The target is the endolytic peptidoglycan transglycosylase RlpA from Ramlibacter cellulosilyticus, and the sequence used here may be a single domain of the protein. The site is a patch where helix, strand and loop meet, mixing hydrophobic side chains with polar and positively charged ones. The binder is a nanobody (VHH) of 117 residues. All structures and binding outcomes described here are computed rather than measured.

Target sequence: MFMAFAAAQPLPDASTEQAQQVPSELGRGKATWYGAKFHGRRTSSGERFDMHAFTAAHETLPFGTLVRVRNPANGREVVVRINDRAPRLRDRIIDLSRAAASALGFVKAGQAQVVLVER

Starting nanobody: QVQLQESGGGLVQAGGSLRLSCKASGITSRINIMTWYRQAPGKERELVALITSSGYTQTVDSVKGRFTISRDNVQNTVYLEMNNLKPEDTAVYYCNALDVETDDEYWGQGTQVTVSS

A model of the two together, with the target as the first chain:
Amino acid sequence: MFMAFAAAQPLPDASTEQAQQVPSELGRGKATWYGAKFHGRRTSSGERFDMHAFTAAHETLPFGTLVRVRNPANGREVVVRINDRAPRLRDRIIDLSRAAASALGFVKAGQAQVVLVER
Amino acid sequence: QVQLQESGGGLVQAGGSLRLSCKASGITSRINIMTWYRQAPGKERELVALITSSGYTQTVDSVKGRFTISRDNVQNTVYLEMNNLKPEDTAVYYCNALDVETDDEYWGQGTQVTVSS
């Protein structure tokens, strides 16, 4: 148990991450983003990339997975849908649409440290 | 280029309801994301809900089931329906608009919501 702390929580709506359950934390690491150069091109899922939609590329998560992406530096968060693939490059764990990165406040910086939680 | 005007705030008893409106004017055709934030005294501004131009919505867990965001594209207005209000919902509520292509972000002046116990 240790983990748990879980600490804390009440669970759901039943759940919290901080364990707290549930929802489960999927990872921590660097997010980057991609935008206009790729807009309209097919993603790995076959869906066309729309830089205005809340979508992301991930190395292994199934297409259609909803992921809550939290930027702890500014407290912003969004939910994205995985529709594309990107290799894991060192500490980069996710590559977001421009819309998602903009809502998270890091477009100009190009990257941010994020926490991913399965929705 | 875009101006946002919030309205609908006020004083309400716990358990009550309010509907906030955010009317956008100016060059609004490129606004992709409209967001409600709130800021209580002494706290940082926090996300409440967002809606995209395609109609996709998200709300934070603390207000899930009580608050609903919606939009009227004809009137260029985004609404936040707030039900079962609690004293901890007391804050200034701010409307935000984002043009994803330019990264331009616009803020309204805010509307006060006060929930008395």
């Amino acid at each position: 148990m240790f983990m748990a702390f879980a600490a804390a929580q009440p669970l759901p709506d039943a759940s919290t991450e901080q364990a707290q359950q549930v929802p489960s934390e999927l990872g921590r690491g660097k997010a980057t983003w991609y935008g206009a150069k790729f807009h309209g091109r097919r993603t790995s899922s076959g869906e066309r990339f729309d830089m205005h939609a809340f979508t992301a590329a991930h190395e292994t998560l199934p297409f259609g997975t909803l992921v809550r992406v939290r930027n702890p530096a500014n407290g912003r968060e969004v939910v994205v849908r995985i529709n594309d693939r990107a290799p894991r490059l060192r500490d980069r764990i996710i590559d977001l649409s421009r819309a998602a990165a903009s809502a998270l406040g890091f477009v100009k910086a190009g990257q941010a440290q994020v926490v991913l939680v399965e929705r | 280029q875009v101006q946002l005007q919030e309205s609908g705030g006020g004083l309400v008893q716990a358990g009550g309801s309010l509907r906030l409106s955010c009317k956008a004017s100016g060059i609004t055709s490129r606004i992709n994301i409209m967001t409600w934030y709130r800021q209580a005294p002494g706290k940082e501004r926090e996300l409440v809900a967002l809606i995209t131009s395609s109609g996709y919505t998200q709300t934070v867990d603390s207000v899930k089931g009580r608050f609903t965001i919606s939009r009227d594209n004809v009137q260029n207005t985004v609404y936040l329906e707030m039900n079962n209000l609690k004293p901890e919902d007391t804050a200034v509520y701010y409307c935000n608009a984002l043009d994803v292509e330019t990264d331009d972000e616009y803020w309204g002046q805010g509307t006060q919501v006060t929930v008395s116990s």

In the starting model, the binder's Ile33 (CDR1), Leu50 and Gln58 (both CDR2) gather around target Phe54, and Gln58 also reaches the strand bearing target Val79. CDR3 lies against a helix containing target Arg98, Ala99, Ser102 and Ala103, while binder Glu105 forms a salt bridge with target Arg76. Each step mutates the best design so far, and every mutation is in the binder.

## Step 1: p.Ile33Pro + p.Thr102Ser

One would expect the p.Ile33Pro + p.Thr102Ser variant to bind the target more weakly than the starting design. Binder Ile33 rests against target Phe54, whereas Thr102 in CDR3 only grazes target Arg98. The variant cannot be placed reliably on the target, so its contacts are unknown. Proline offers less hydrophobic surface than isoleucine and restricts the backbone, which may disturb the fit around the aromatic ring, but the effects of the two mutations cannot be separated. The starting design is retained.

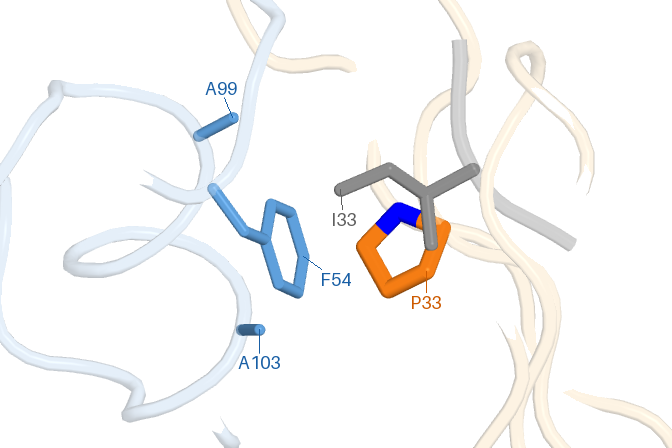
The p.Ile33Pro mutation, with the old side chain in gray, the new one in orange, and target Phe54, Ala99 and Ala103 in blue. These views use one predicted model apiece and draw its polar contacts as dashes; the text goes by what most predictions agree on, which may be fewer bonds.

## Step 2: p.Gln58Ile

For p.Gln58Ile, the predicted binding verdict is unfavorable relative to the starting design. Binder Gln58 does two jobs, lying against target Phe54 and Val79 and hydrogen bonding to the backbone of that valine. With isoleucine, no dependable binding arrangement emerges. Its side chain could supply hydrophobic contact but cannot form a hydrogen bond, which suggests that packing alone is insufficient here. Glutamine stays.

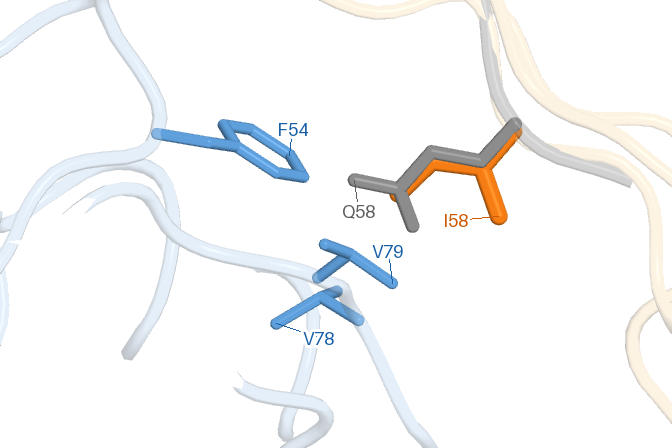
The p.Gln58Ile variant laid onto the earlier design's pose, beside target Phe54, Val78 and Val79.

## Step 3: p.Tyr56Gly + p.Thr102Ser

In the p.Tyr56Gly + p.Thr102Ser variant, predicted recognition of the target is improved over the starting design. Tyr56 in CDR2 only brushes target Phe54 and Val79, and the glycine replacing it makes no persistent contact. Binder Ser102, like the threonine before it, just reaches target Arg98.

Neither residue gains a contact, but the nanobody shifts on the target. Removing a bulky ring and freeing the backbone may let other residues settle more favorably, although neither mutation can be credited alone. Both are carried forward in what is now the best design so far.

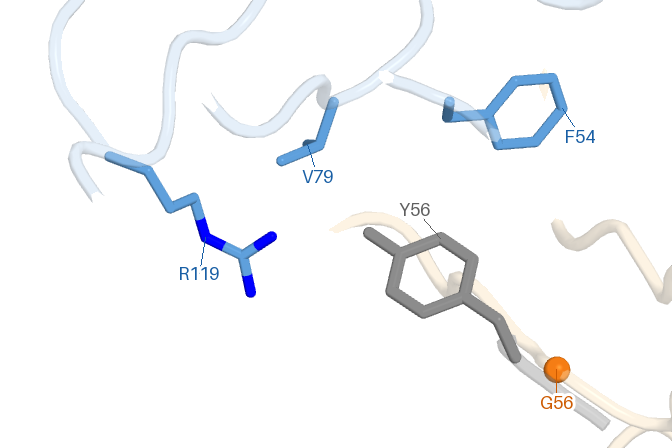
The p.Tyr56Gly mutation, shown with target Phe54, Val79 and Arg119.

## Step 4: p.Ser102Arg + p.Asp103Glu

Under p.Ser102Arg + p.Asp103Glu, modelled binding is worse than in the best design so far. Binder Ser102 has only a glancing contact with target Arg98, but binder Asp103 hydrogen bonds to the target's own Ser102 and leans on target Val107. The variant's position on the target is uncertain. Glutamate keeps the negative charge but carries it one methylene farther out, while the new arginine may be repelled by target Arg98. Either could account for the loss, and neither mutation is kept.

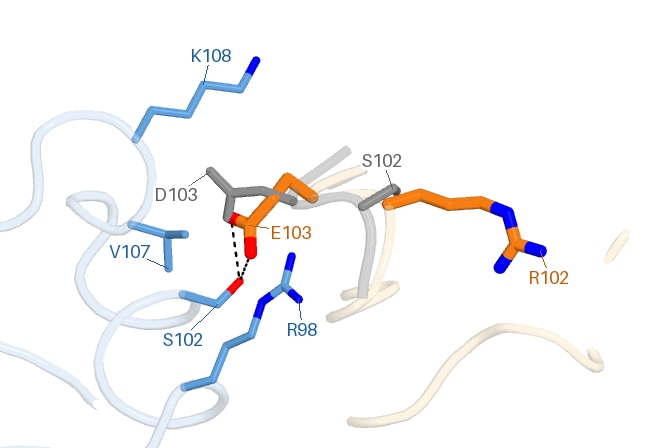
The p.Ser102Arg + p.Asp103Glu mutations, shown with target Arg98, Ser102, Val107 and Lys108.

## Step 5: p.Asp103Gln

In comparison to the best design so far, the binder carrying p.Asp103Gln shows a large loss of predicted affinity. The aspartate's contacts with target Ser102 and Val107 give way to a poorly defined complex. Glutamine can still form hydrogen bonds, but it is longer and uncharged. Together with step 4, this suggests that a short carboxylate suits this spot, close to the positive charges of target Arg98 and Lys108. Aspartate is retained.

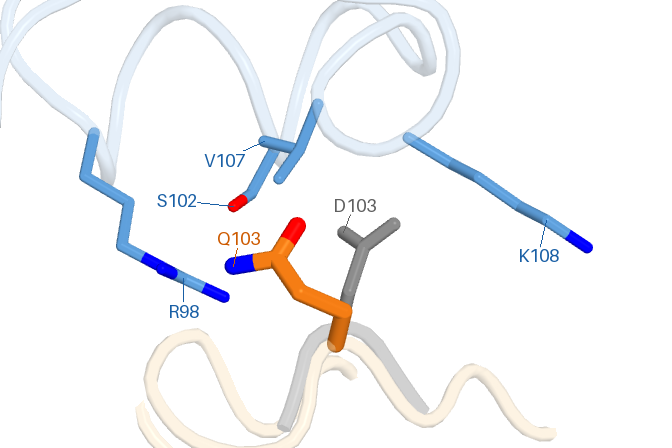
The p.Asp103Gln variant laid onto the earlier design's pose, with target Arg98, Ser102, Val107 and Lys108.

## Step 6: p.Glu101His

Consider p.Glu101His, which is predicted to worsen binding relative to the best design so far. Glu101 in CDR3 lies against target Met51 and His52 and hydrogen bonds to that histidine, while its backbone bonds to target Arg98. The variant finds no convincing placement. A backbone bond could in principle survive the substitution, so the likelier cause is the side chain: an imidazole ring lacks the flexible reach and negative charge of glutamate. The mutation is dropped.

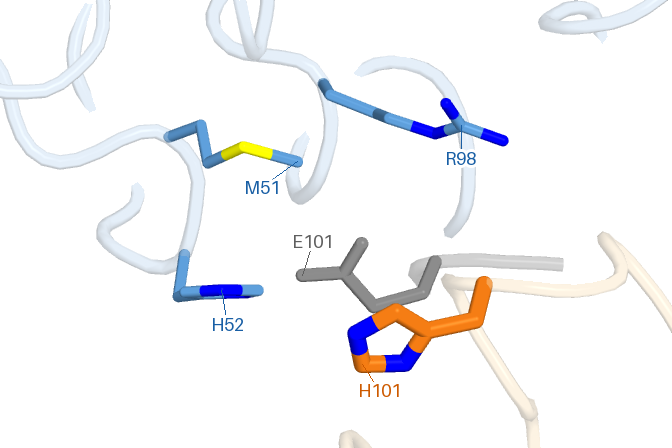
The p.Glu101His mutation beside target Met51, His52 and Arg98.

## Step 7: p.Leu98Gly + p.Glu101Tyr

One would expect the p.Leu98Gly + p.Glu101Tyr variant, compared with the best design so far, to bind much more weakly. Leu98 in CDR3 sits against target Ser102, and binder Glu101 engages target Met51, His52 and Arg98. No contacts can be trusted for their replacements. Glycine removes the leucine's packing surface and may loosen CDR3, while tyrosine puts a large neutral ring in place of a carboxylate. The share of each is unknown, and both are discarded.

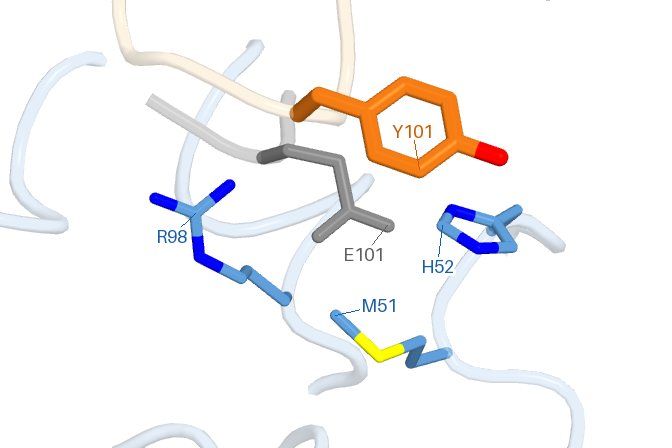
The p.Glu101Tyr mutation beside target Met51, His52 and Arg98.

## Step 8: p.Gln58Glu + p.Ser102Asp

For p.Gln58Glu + p.Ser102Asp, the computed verdict against the best design so far is strongly unfavorable. Before the change, binder Gln58 bonds to the backbone of target Val79 and binder Ser102 skims target Arg98. Afterward, the binding mode is unresolved. Glutamate has nearly the shape of glutamine, but it is charged and lacks the amide's hydrogen bond donor, which would matter if the partner is a backbone carbonyl. The new aspartate may also contribute, and the pair is set aside.

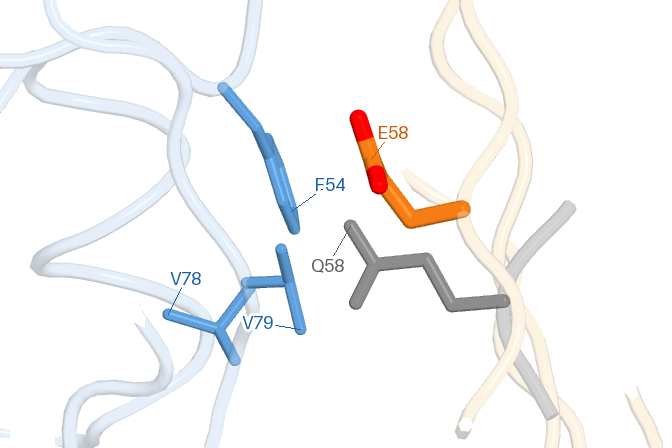
The p.Gln58Glu mutation, shown with target Phe54, Val78 and Val79.

## Step 9: p.Gln58Arg

In the p.Gln58Arg variant, predicted recognition is far poorer than in the best design so far. Where glutamine fits against target Phe54 and Val79, arginine yields no settled arrangement. It can donate hydrogen bonds, but its length and charged tip probably fit badly beside these hydrophobic residues. The variants at this position point toward a neutral amide of moderate size, and glutamine remains.

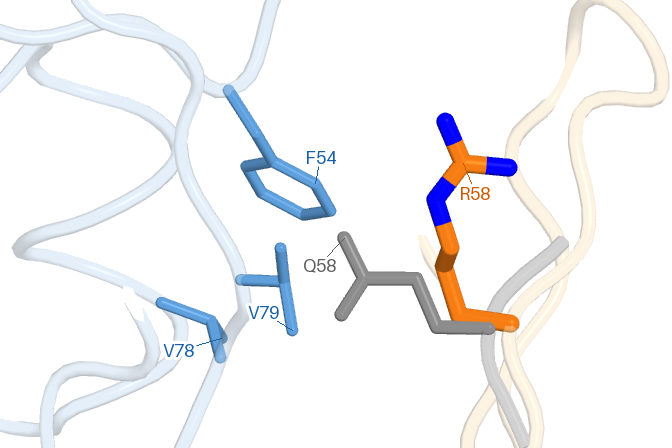
The p.Gln58Arg variant laid onto the earlier design's pose, beside target Phe54, Val78 and Val79.

## Step 10: p.Leu98Glu

Under p.Leu98Glu, binding is expected to be much worse than in the best design so far. Binder Leu98 presses against the helix at target Ser102, whereas the glutamate variant cannot be positioned with any assurance. Although that serine is polar, partly burying a carboxylate against it would strip away water with little compensation, a plausible reason for the loss. The mutation is not carried forward.

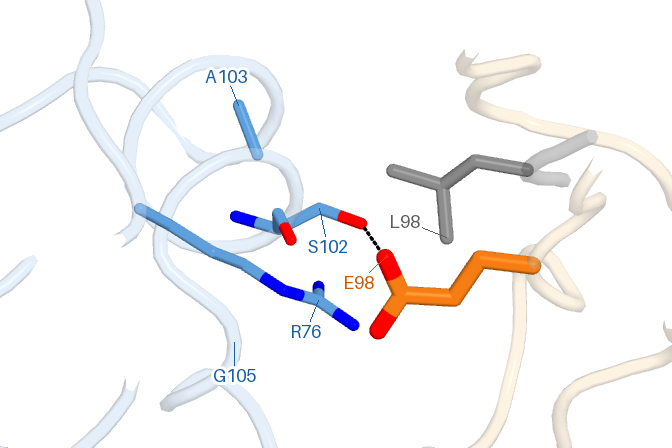
The p.Leu98Glu mutation, shown with target Arg76, Ser102, Ala103 and Gly105.

## Step 11: p.Ile33Thr + p.Leu98Asn

In comparison to the best design so far, the binder carrying p.Ile33Thr + p.Leu98Asn shows a large loss of computed affinity. Binder Ile33 and Leu98 meet target Phe54 and Ser102, respectively, and the model offers no firm contacts for their replacements. Both mutations exchange a hydrophobic side chain for a smaller polar one. Lost nonpolar packing is a reasonable explanation, though it cannot be assigned to one position. Neither is kept.

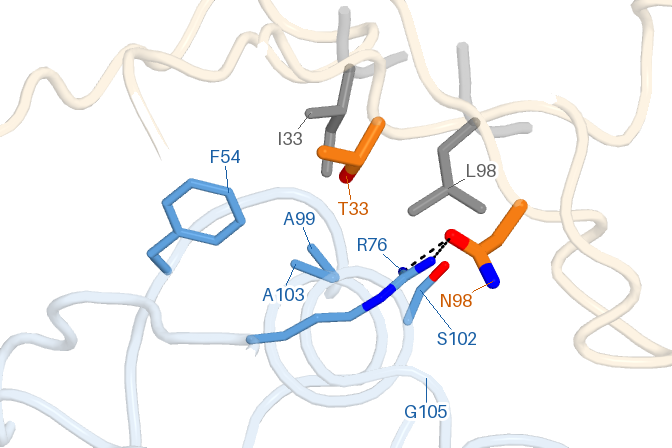
The p.Ile33Thr + p.Leu98Asn mutations, with target residues including Phe54, Ala99, Ser102 and Ala103.

## Step 12: p.Asp99Arg

Consider p.Asp99Arg, which is predicted to improve binding greatly over the best design so far. Neither the old aspartate nor the new arginine at this CDR3 position makes lasting contact with the target, so the contacts do not explain the gain. Simple charge attraction is also a doubtful explanation, because the site already carries several positive residues. An indirect effect on the shape of CDR3 is possible but unproven. The mutation joins those from step 3 in the best design so far.

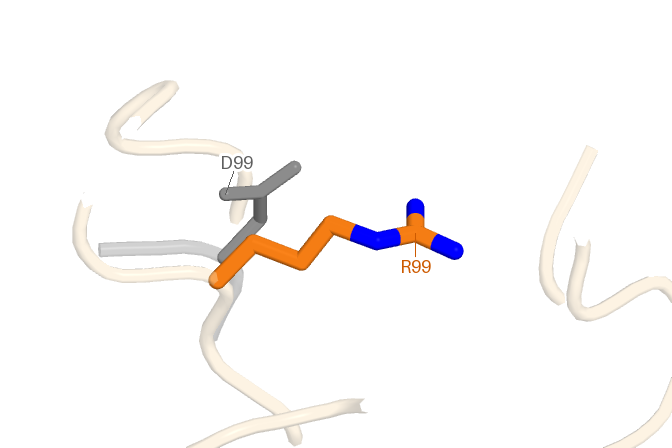
The p.Asp99Arg mutation, with no target residue close enough to be drawn.

## Step 13: p.Leu50Phe + p.Leu98Gly

One would expect the p.Leu50Phe + p.Leu98Gly variant to bind far more weakly than the best design so far. Binder Leu50 touches target Phe54 and binder Leu98 touches target Ser102, but the variant has no clear position on the target. Phenylalanine might crowd the target's ring, and glycine again removes a packing side chain. Because glycine has a partner mutation both here and in step 7, its own effect remains uncertain. Both mutations are discarded.

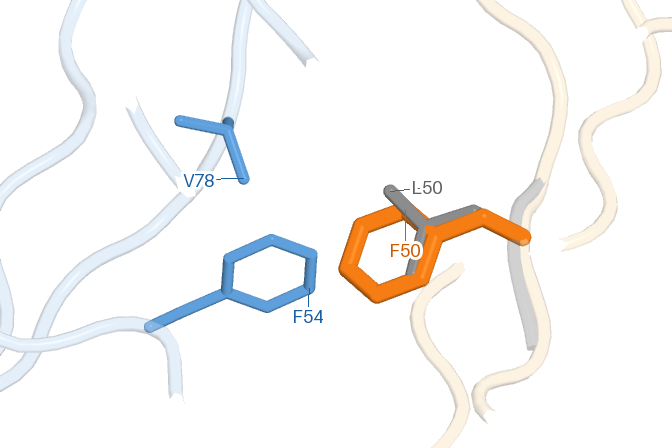
The p.Leu50Phe mutation, with the variant laid onto the earlier design's pose beside target Phe54 and Val78.

## Step 14: p.Ile33Lys + p.Asp103Ile

For p.Ile33Lys + p.Asp103Ile, the predicted verdict is strongly unfavorable relative to the best design so far. Lysine brings a charge to the hydrophobic contact with target Phe54, while the new isoleucine cannot reproduce the aspartate's hydrogen bond to target Ser102. Either mismatch could be responsible, and the modelled complex is too uncertain to show new contacts. The design stays as it is.

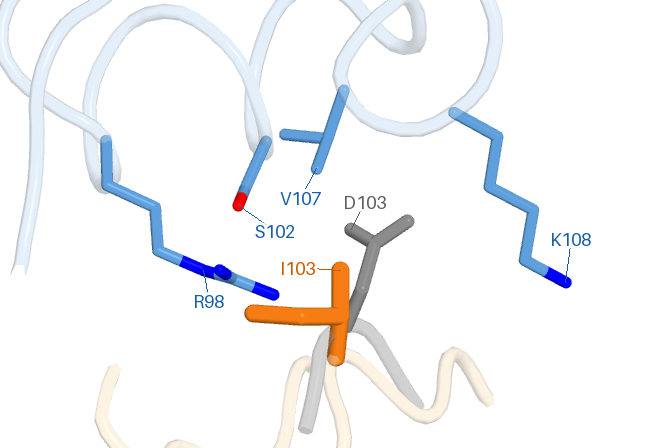
The p.Asp103Ile mutation, with the variant laid onto the earlier design's pose beside target Arg98, Ser102, Val107 and Lys108.

## Step 15: p.Leu98Ile

In comparison to the best design so far, the binder carrying p.Leu98Ile shows a gain in predicted affinity. Isoleucine rests against target Ser102 just as leucine does, so no new contact explains the result. Unlike glycine, glutamate or asparagine, it preserves both size and hydrophobic character. Its branch lies closer to the backbone, which may refine the fit or steady the base of CDR3. The mutation is carried forward.

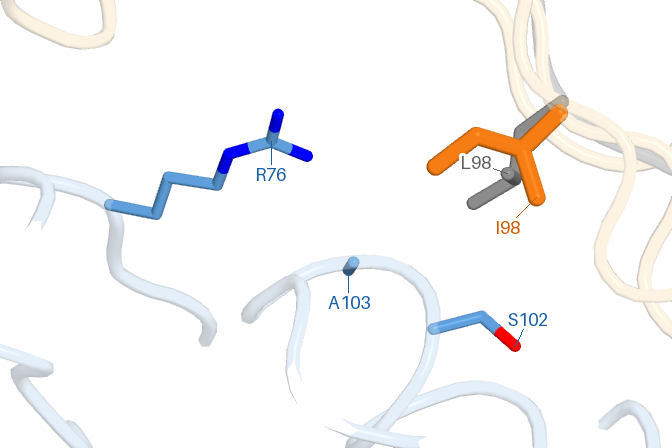
The p.Leu98Ile mutation beside target Arg76, Ser102 and Ala103.

## Step 16: p.Gln58Met + p.Asp103Ile

Under p.Gln58Met + p.Asp103Ile, modelled binding is much worse than in the best design so far. Binder Gln58 touches target Val79 and bonds to its backbone, while binder Asp103 bonds to target Ser102 and touches target Val107. The variant gives no reliable picture of the interface. Its hydrophobic side chains could still pack but would probably forfeit both hydrogen bonds, although the cost of each is not isolated. Neither mutation is kept.

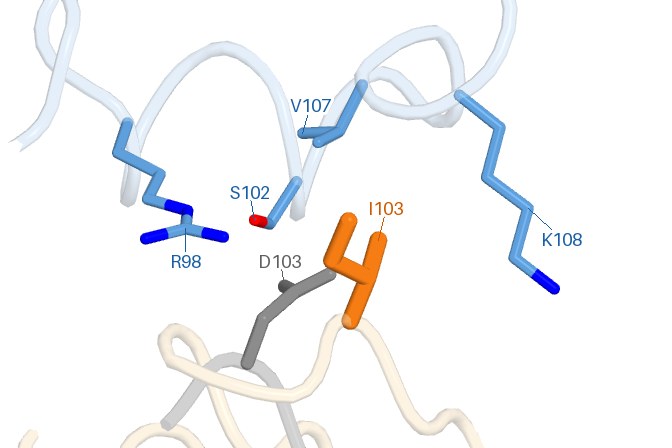
The p.Asp103Ile mutation, shown with target Arg98, Ser102, Val107 and Lys108.

## The resulting design

The best design overall comes from step 15 and carries p.Tyr56Gly + p.Leu98Ile + p.Asp99Arg + p.Thr102Ser. It is predicted to bind far better than the starting nanobody, and its interface is modelled with confidence.

Final nanobody: QVQLQESGGGLVQAGGSLRLSCKASGITSRINIMTWYRQAPGKERELVALITSSGGTQTVDSVKGRFTISRDNVQNTVYLEMNNLKPEDTAVYYCNAIRVESDDEYWGQGTQVTVSS

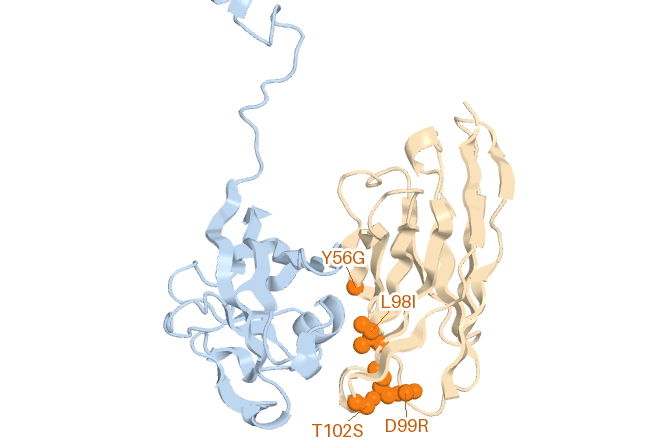
The whole final complex, with the target in pale blue, the binder in pale orange, and the side chains that differ from the start as orange spheres.

The predictions favor a binder that surrounds target Phe54 with modestly sized side chains, here Ile33, Leu50 and Thr52, and offers the neutral amide of Gln58 to the backbone of target Val79. Along the target helix, they favor aliphatic residues, with isoleucine preferred to leucine at binder position 98 and binder Val100 making both packing and backbone contacts. Acidic CDR3 side chains supply hydrogen bonds, Glu101 to target His52 and the shorter Asp103 to target Ser102. Salt bridges from binder Glu105 to target Arg76 and from framework Asp61 to target Arg68 also appear in the model, though no step tests them.

Away from the main contacts, the predictions favor arginine at binder position 99, and glycine at 56 together with serine at 102. They argue against replacing binder Gln58, Glu101 or Asp103, even with similar residues, and against a charged side chain such as glutamate at binder position 98. On the weaker evidence of paired mutations, glycine or asparagine at 98, proline or polar residues at 33, and phenylalanine at 50 are also best avoided in the binder.